User: The target is an NADH:ubiquinone oxidoreductase 30kDa subunit domain-containing protein from the TACK group, possibly just one domain of it.

Target sequence: MGREEEVVEAVRGALGPKLLEGSIAKPGRVVLRVERGAHREAIKALRGRFGELHLFSIVGADLGDRLELTYNLWLYGPRLHVMLKVGIPIEKPEVETITDIVPGSTLYEREVYEMLGVVFKGHPNLRRLFLPEDWPEGVYPLRKGAKLEGVA

Starting nanobody, numbered sequentially along the chain: QVQLQESGGGLVQAGGSLRLSCAASGRTDGLLAMGWFRQAPGKEREFVATIIWLSGSTYYTDSVKGRFTISRDNAKNTVYLQMNSLKPDDTAVYYCAATRRIFANGMIPGKVDYWGQGTQVTVSS

This is the structural model for those sequences.
């Protein structure tokens, strides 16, 4: 039984239609694209089925038609990497926080907030992290078409 | 690369039965699901049935539930579609499909990675 296939099927079983796409990118790497909000259920299901996991990054990207977050998880039991992807509308860039279930996500979510303007609903202290104090509010450096003229 | 070879199509009277087979060959490791789609003349290709390789879970379109059964033989990398109580509306080219990507109900035509060449099923009244 393939460990990667087992991971995909566990999330498919837990999420049903909220799993938008599951695949094995290469040996040891599973990619799961889920409905916004369902990333919380996916993380709980993975932990419940496979034990301890580690979130080692949250990567945000502006794809033009949407923002995309990738939650990079290491599953210690099966010893594999899960890339858990969530699409977020540009015009209302909000997503539920995972800080209540993965406390180590706190600073990753703040980084995404300041770089892309994603609001993590329920985050206990959502504020800028790395940008200078005089950085203009509402200017998100990783957005396509970011206007940086006032940042001098 | 995966090659899919269908067999078992043909002409049958309404109420009759046919069994389709699809053998997968090549790089079959990492396939997540196999299944069947069909395309009637003048219509778009539609989902019929899928079987999830690891769990054995099966999914069917509503119009075939209770009449069609999908099954697998993992040792032969083969899936079968047992079609009972056939109706003229089941007339179509039936395509075997396989994917390394999976969705809530198994497969979506635009996301199928491998297609067979198709086998004609014709149900006469």
């Amino acid at each position: 039984m393939g460990r990667e296939e087992e991971v995909v099927e566990a999330v498919r079983g837990a999420l049903g239609p909220k799993l938008l796409e599951g695949s094995i990118a290469k040996p040891g790497r599973v990619v799961l694209r889920v409905e916004r909000g369902a990333h919380r259920e996916a993380i709980k299901a993975l932990r419940g089925r496979f034990g301890e996991l580690h979130l080692f990054s949250i990567v945000g990207a502006d794809l033009g038609d949407r923002l995309e977050l990738t939650y990079n998880l290491w599953l210690y039991g099966p010893r594999l990497h899960v890339m858990l992807k969530v699409g977020i509308p540009i015009e209302k860039p909000e997503v539920e926080t995972i800080t209540d279930i993965v406390p180590g996500s706190t600073l990753y979510e703040r980084e995404v907030y300041e770089m892309l303007g994603v609001v993590f609903k329920g985050h206990p202290n959502l504020r800028r992290l790395f940008l200078p104090e005089d950085w203009p509010e509402g200017v998100y450096p990783l957005r396509k078409g970011a206007k940086l003229e006032g940042v001098a | 690369q995966v090659q899919l070879q269908e067999s078992g199509g043909g002409l049958v009277q309404a109420g009759g039965s046919l069994r389709l087979s699809c053998a997968a060959s090549g790089r079959t490791d990492g396939l997540l699901a196999m299944g069947w789609f069909r395309q009637a003349p003048g219509k778009e290709r539609e989902f019929v049935a899928t079987i999830i390789w690891l769990s054995g879970s099966t999914y069917y379109t509503d119009s075939v539930k209770g009449r069609f059964t999908i099954s697998r033989d993992n040792a032969k990398n083969t899936v079968y579609l047992q079609m009972n109580s056939l109706k003229p509306d089941d007339t179509a080219v039936y395509y075997c499909a396989a994917t390394r990507r999976i969705f809530a109900n198994g497969m979506i035509p635009g996301k199928v990675d491998y297609w067979g060449q198709g086998t004609q099923v014709t149900v006469s009244s």

All structures and binding effects discussed here are computed, not measured.

Does the N105S variant retain, exceed or fall short of the starting design's binding?

Expert: It is predicted to retain it. Shortening this polar CDR3 side chain leaves the nanobody without a reliable placement on the target, just as before, so there are no contacts to interpret. The starting design remains the baseline.

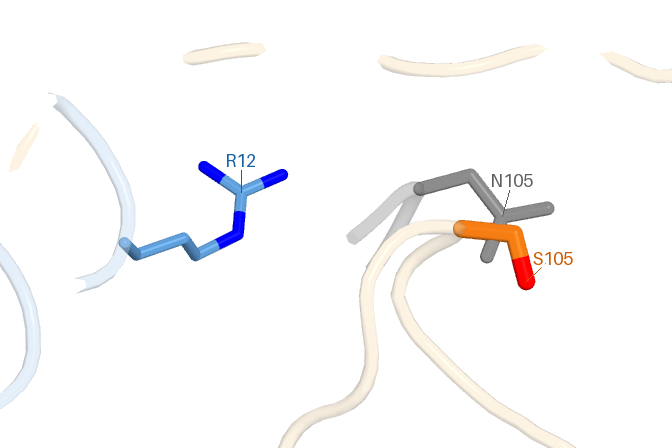
N105S near target R12, with the old side chain in gray, the new one in orange and the target in blue. The close-ups each come from a single predicted structure, whose polar contacts are dashed; the text follows the consensus of the predictions, so the two can differ.

User: Does W53L raise binding?

Expert: It does in the predictions, and W53L joins the baseline. With tryptophan at this CDR2 position the binding mode is uncertain; with leucine, one emerges. L53 only grazes target M1, so the benefit may come from removing a bulky ring that hindered the fit.

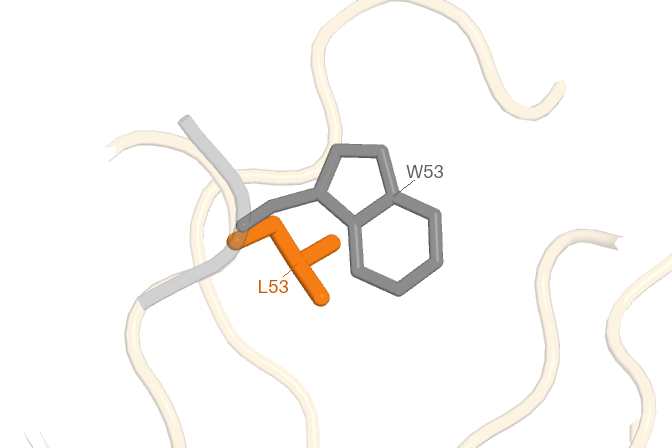
Close-up of W53L, with no target residue near enough to be drawn.

User: What happens to binding in the R101D variant?

Expert: It likely drops sharply. R101 in CDR3 lies against target E21, on a strand. Aspartate puts a negative charge where a positive one suited that glutamate, and the complex loses its defined arrangement. Repulsion is a plausible cause, as is the loss of the long side chain. R101 stays.

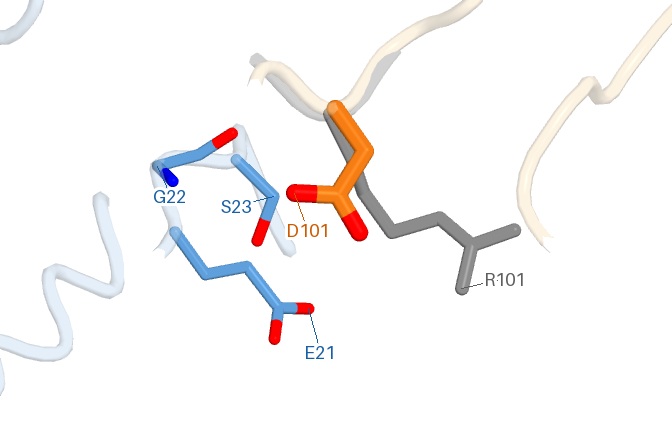
R101D beside target E21, G22 and S23.

User: Does R100N make the binder stick better to the target?

Expert: No, predicted binding gets worse, so R100 stays. This CDR3 arginine brushes target G22, S23 and I24, and with asparagine the nanobody has no dependable placement. Such light contacts hardly explain the loss; arginine may help hold the loop in shape.

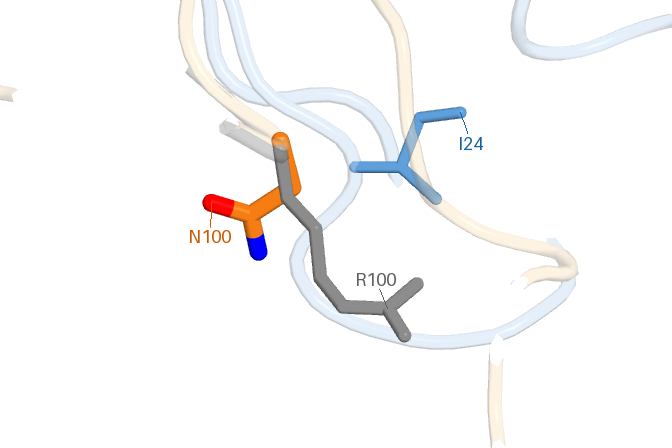
R100N beside target I24.

User: How does S57D compare with the baseline?

Expert: It is predicted to exceed it and is carried forward. S57 in CDR2 only skims R12 on the target's helix, whereas aspartate forms a salt bridge with it. Binder S55 also gains a hydrogen bond to R12. These gains appear to outweigh placing a negative charge near target E9 and losing the packing of binder S55 against E9 and of binder F103 against target L20.

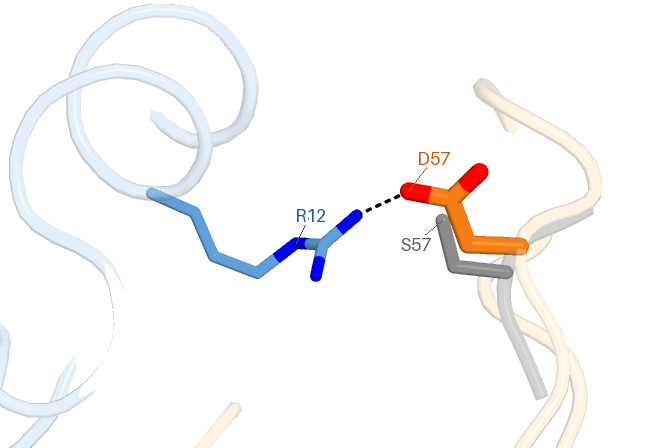
S57D beside target R12.

User: Does S55R improve binding?

Expert: It doesn't; it lowers predicted binding. The hydroxyl of S55 in CDR2 hydrogen-bonds to both E9 and R12 of the target, while arginine merely rests against E9. A small polar group probably suits this spot between opposite charges better than a long cation. S55 is kept.

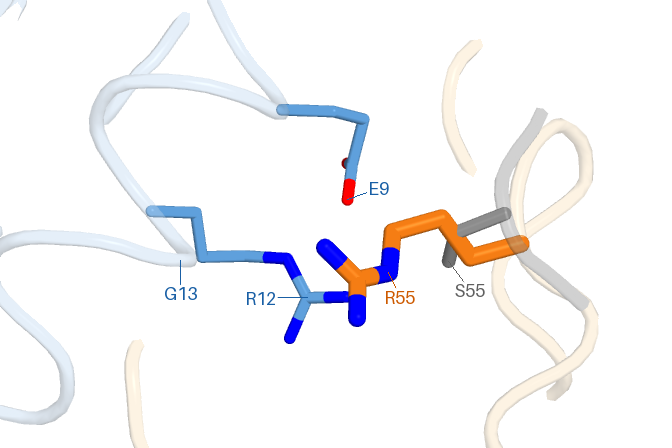
S55R with target E9, R12 and G13.

User: What does F103Y do to binding?

Expert: It likely stays put. F103 in CDR3 leans on target E21. Tyrosine keeps that contact, adds a hydrogen bond to E21 and reaches target L20. The additions bring no clear gain, perhaps because the new bond only replaces bonds to water. The baseline keeps F103.

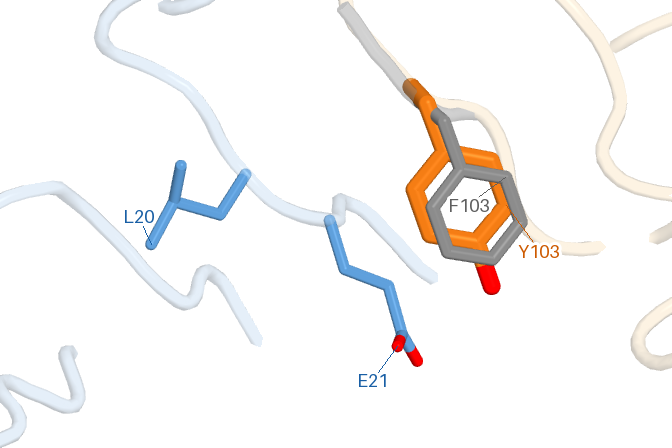
F103Y with target L20 and E21.

User: Does I52L give a tighter binder?

Expert: No, binding is predicted to weaken. I52 in CDR2 sits against target E9 and R12, while leucine touches only R12. The two side chains are the same size but branch at different points, so shape seems to matter against this helix. I52 stays.

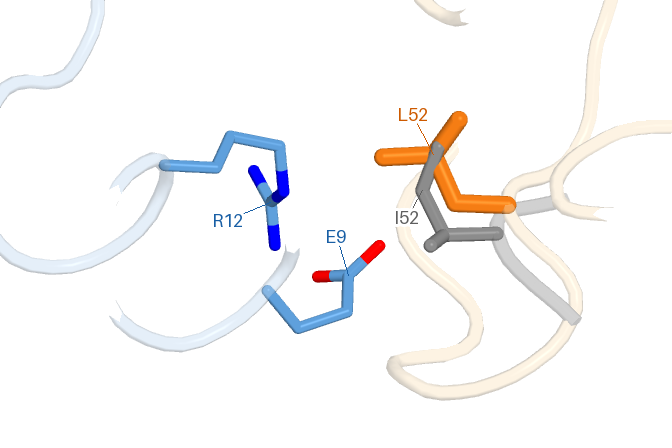
I52L with target E9 and R12.

User: Does D57Y match, beat or trail the baseline?

Expert: It roughly matches it in the predictions. Tyrosine trades the salt bridge for packing against target R12 and removes the negative charge near target E9. Binder S55 loses its hydrogen bond to R12 but regains packing against E9. Aromatic rings often lie well against arginine, which may compensate for the lost pairing. D57 remains.

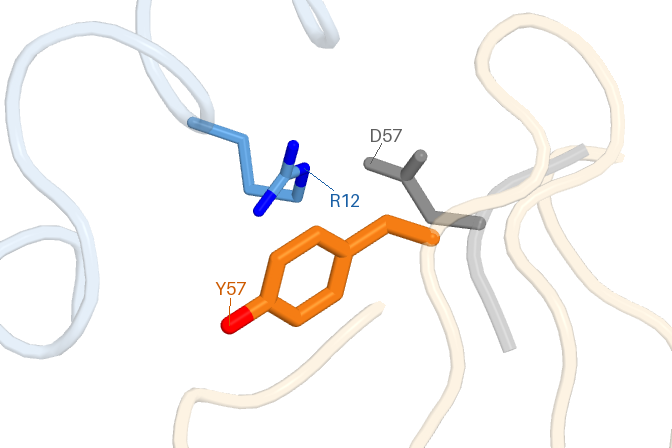
D57Y beside target R12.

User: Does I52K raise binding?

Expert: It doesn't; predicted binding falls steeply. Isoleucine's contacts with target E9 and R12 give way to a complex with no settled arrangement. Lysine could in principle pair with E9, but it also brings positive charge toward R12. Together with I52L, this suggests a need for isoleucine's compact, nonpolar shape, and the baseline keeps it.

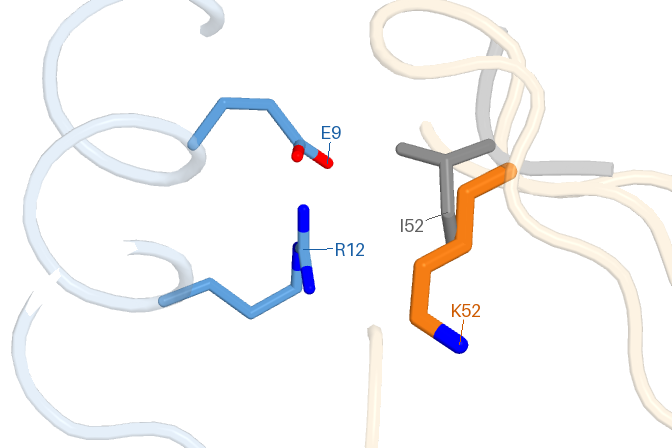
I52K with target E9 and R12.

User: What happens to binding with L32G?

Expert: It likely goes down a long way. L32 in CDR1 touches both E5 on the target's helix and I24 on its strand. Glycine removes that hydrophobic bridge and makes the loop more flexible, and the binding mode becomes uncertain. L32 appears to be an anchor and is kept.

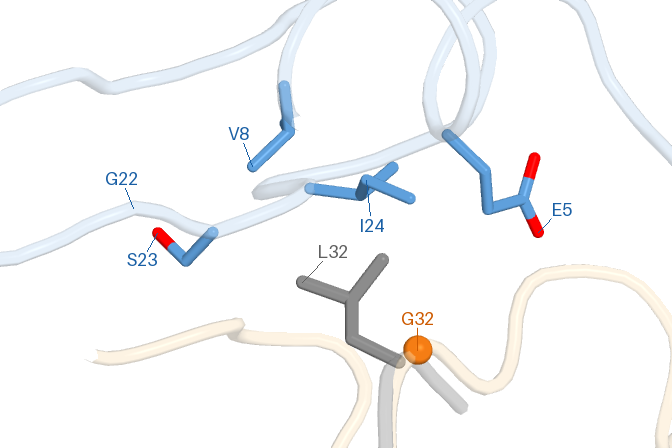
L32G with target E5, V8, G22, S23 and I24.

User: Does D57E make the binder hold on better?

Expert: No, predicted binding stays roughly where it was. The longer glutamate preserves the salt bridge with target R12 and avoids the close approach to target E9. Since that relief brings no gain, the repulsion was probably minor. D57 stays.

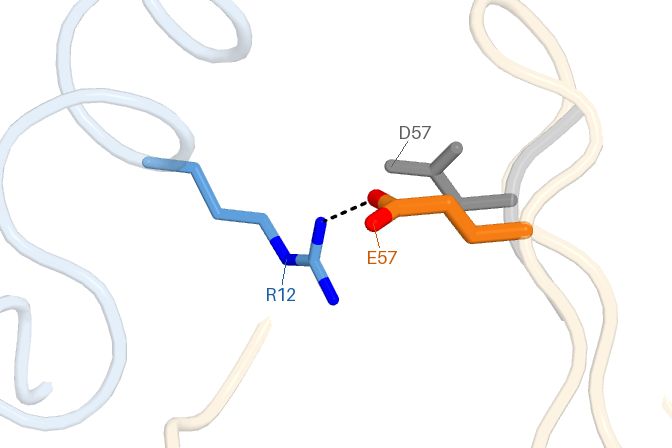
D57E beside target R12.

User: Where does D57N stand against the baseline?

Expert: It is predicted to fall short. Asparagine resembles aspartate in shape but has no charge, so the salt bridge with target R12 disappears, leaving only a faint contact with target E9. Binder R101 gains a salt bridge with target E21, which is apparently not enough to compensate. D57 is retained.

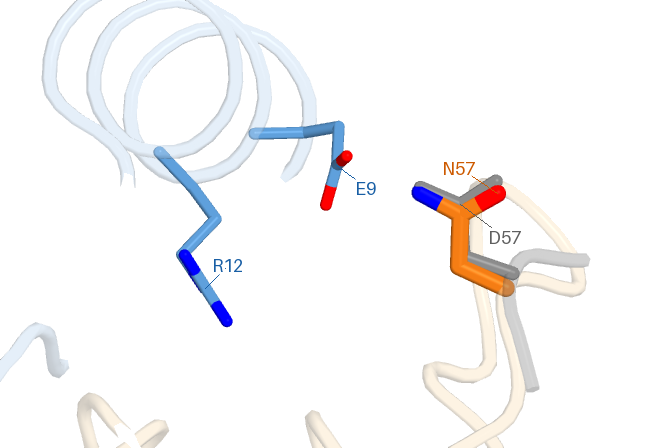
D57N with target E9 and R12.

User: Does I102V+P109E increase binding?

Expert: It does, by prediction, and both CDR3 replacements enter the baseline. Valine keeps isoleucine's contact with target R12 and its backbone hydrogen bond to target G22, and now also nestles against G22. Neither proline nor glutamate at binder position 109 touches the target consistently. Valine may fit more snugly and E109 may alter the loop, but neither can be credited alone.

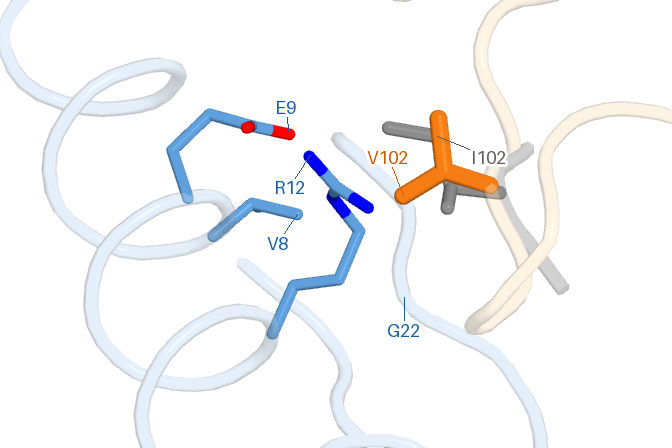
The I102V replacement with target V8, E9, R12 and G22.

User: How does binding respond to L54I+V102G?

Expert: It likely falls a great deal. In CDR2, I54 keeps leucine's contacts with target E5, E6 and E9 but loses M1. In CDR3, G102 keeps the backbone bond to target G22 but loses the packing against R12 and G22. Target I24 also loses its contact with binder L32 and its backbone hydrogen bond with binder R100, while binder K111 gains a salt bridge to target E21.

The fit appears to loosen along both helix and strand, though the blame cannot be divided between the replacements. Neither is kept.

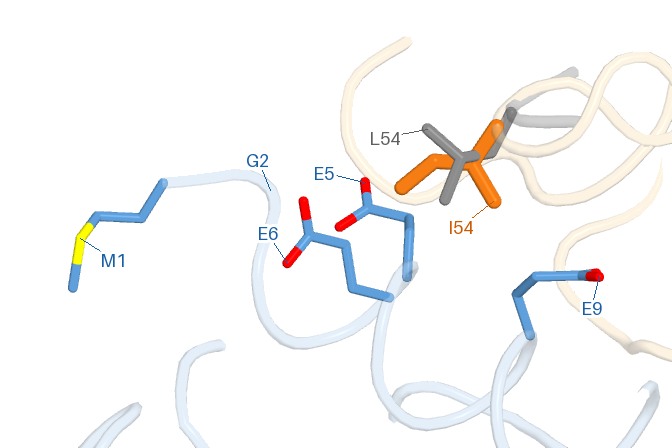
The L54I replacement with target M1, G2, E5, E6 and E9.

User: Does going back to serine with D57S help the binder stick?

Expert: No, it makes predicted binding worse, so D57 stays. The salt bridge with target R12 shrinks to a glancing touch. The variants at binder position 57 suggest that it needs to engage R12 firmly: aspartate and glutamate do so by charge and tyrosine by packing, while serine and asparagine do neither.

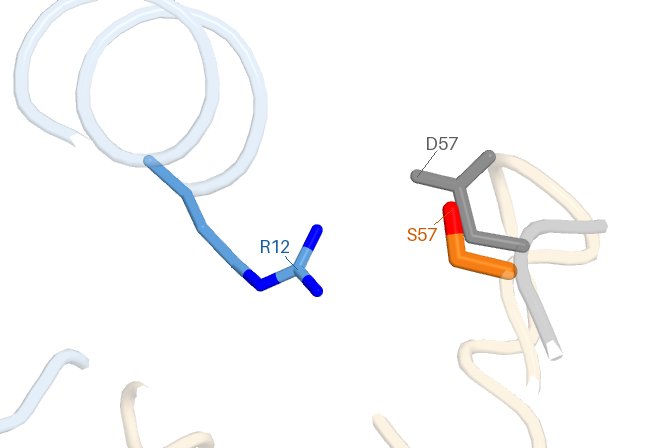
D57S beside target R12.

User: Does A104P retain, exceed or fall short of the baseline's binding?

Expert: It is predicted to exceed it and becomes part of the baseline. A104 in CDR3 touches P17 in a target loop; proline keeps that contact and extends to target L20. Its ring offers more nonpolar surface to these hydrophobic residues and may also stiffen CDR3. Binder I52 loses contact with target E9, so that contact seems dispensable here.

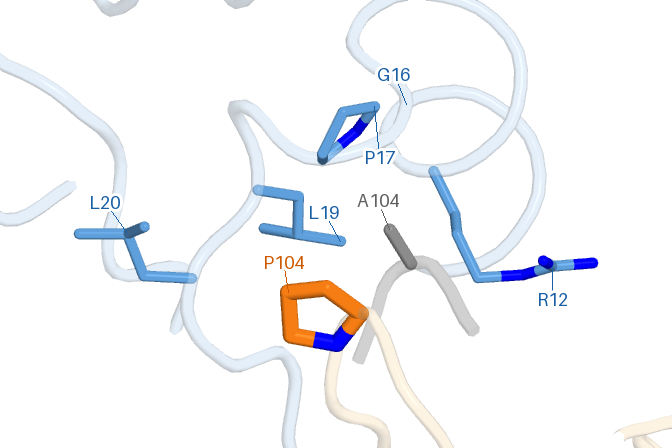
A104P with target R12, G16, P17, L19 and L20.

User: Does G30A raise binding?

Expert: It doesn't; it is expected to lower it. G30 in CDR1 makes a hydrogen bond from its backbone to target E5. Alanine loses that bond and contacts target I24 instead. Glycine may permit a backbone shape or close approach that a methyl group disturbs. G30 stays.

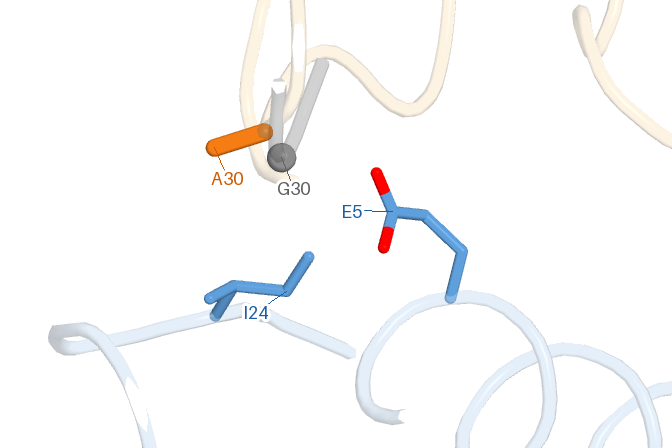
G30A with target E5 and I24.

User: Which design is best overall, and what does this target want from a binder?

Expert: The best carries W53L+S57D+I102V+A104P+P109E. It is predicted to bind far better than the starting design, with a confidently modelled interface.

Final sequence: QVQLQESGGGLVQAGGSLRLSCAASGRTDGLLAMGWFRQAPGKEREFVATIILLSGDTYYTDSVKGRFTISRDNAKNTVYLQMNSLKPDDTAVYYCAATRRVFPNGMIEGKVDYWGQGTQVTVSS

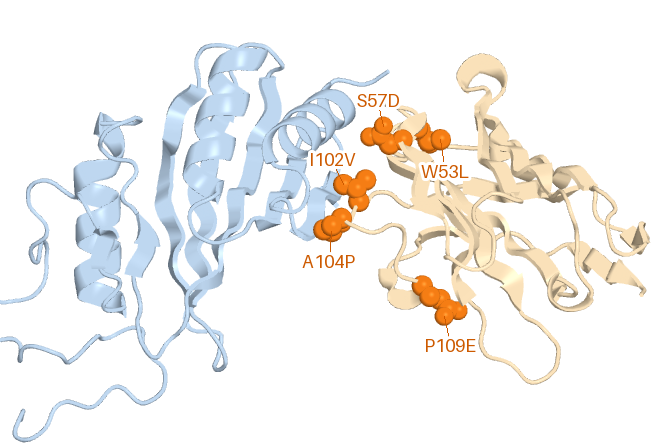
The whole final complex, with the target in pale blue, the binder in pale orange and side chains that differ from the start as orange spheres.

The predictions favor a binder that grips the target's first helix and the neighboring strand together. On the helix, target R12 is the hub. Binder I52 and V102 lie against it, S55 and Y59 hydrogen-bond to it, and D57 supplies a salt bridge, with glutamate or tyrosine doing about as well at 57. Binder L54 covers target M1, E5, E6 and E9, the backbone of binder G30 bonds to E5, and binder L32 spans target E5, V8 and I24.

Along the strand, the favored arrangement has backbone hydrogen bonds from binder R100 to target I24 and from binder V102 to target G22. The positive binder R101 pairs with target E21, and an aromatic ring at binder position 103 rests against that same glutamate. Binder P104 adds nonpolar contact with target P17 and L20.

On the binder, the predictions argue against tryptophan at 53, serine or asparagine at 57, arginine at 55, leucine or lysine at 52, asparagine at 100 and aspartate at 101. They also disfavor removing the side chain at 32, adding one at 30, and combining isoleucine at 54 with glycine at 102.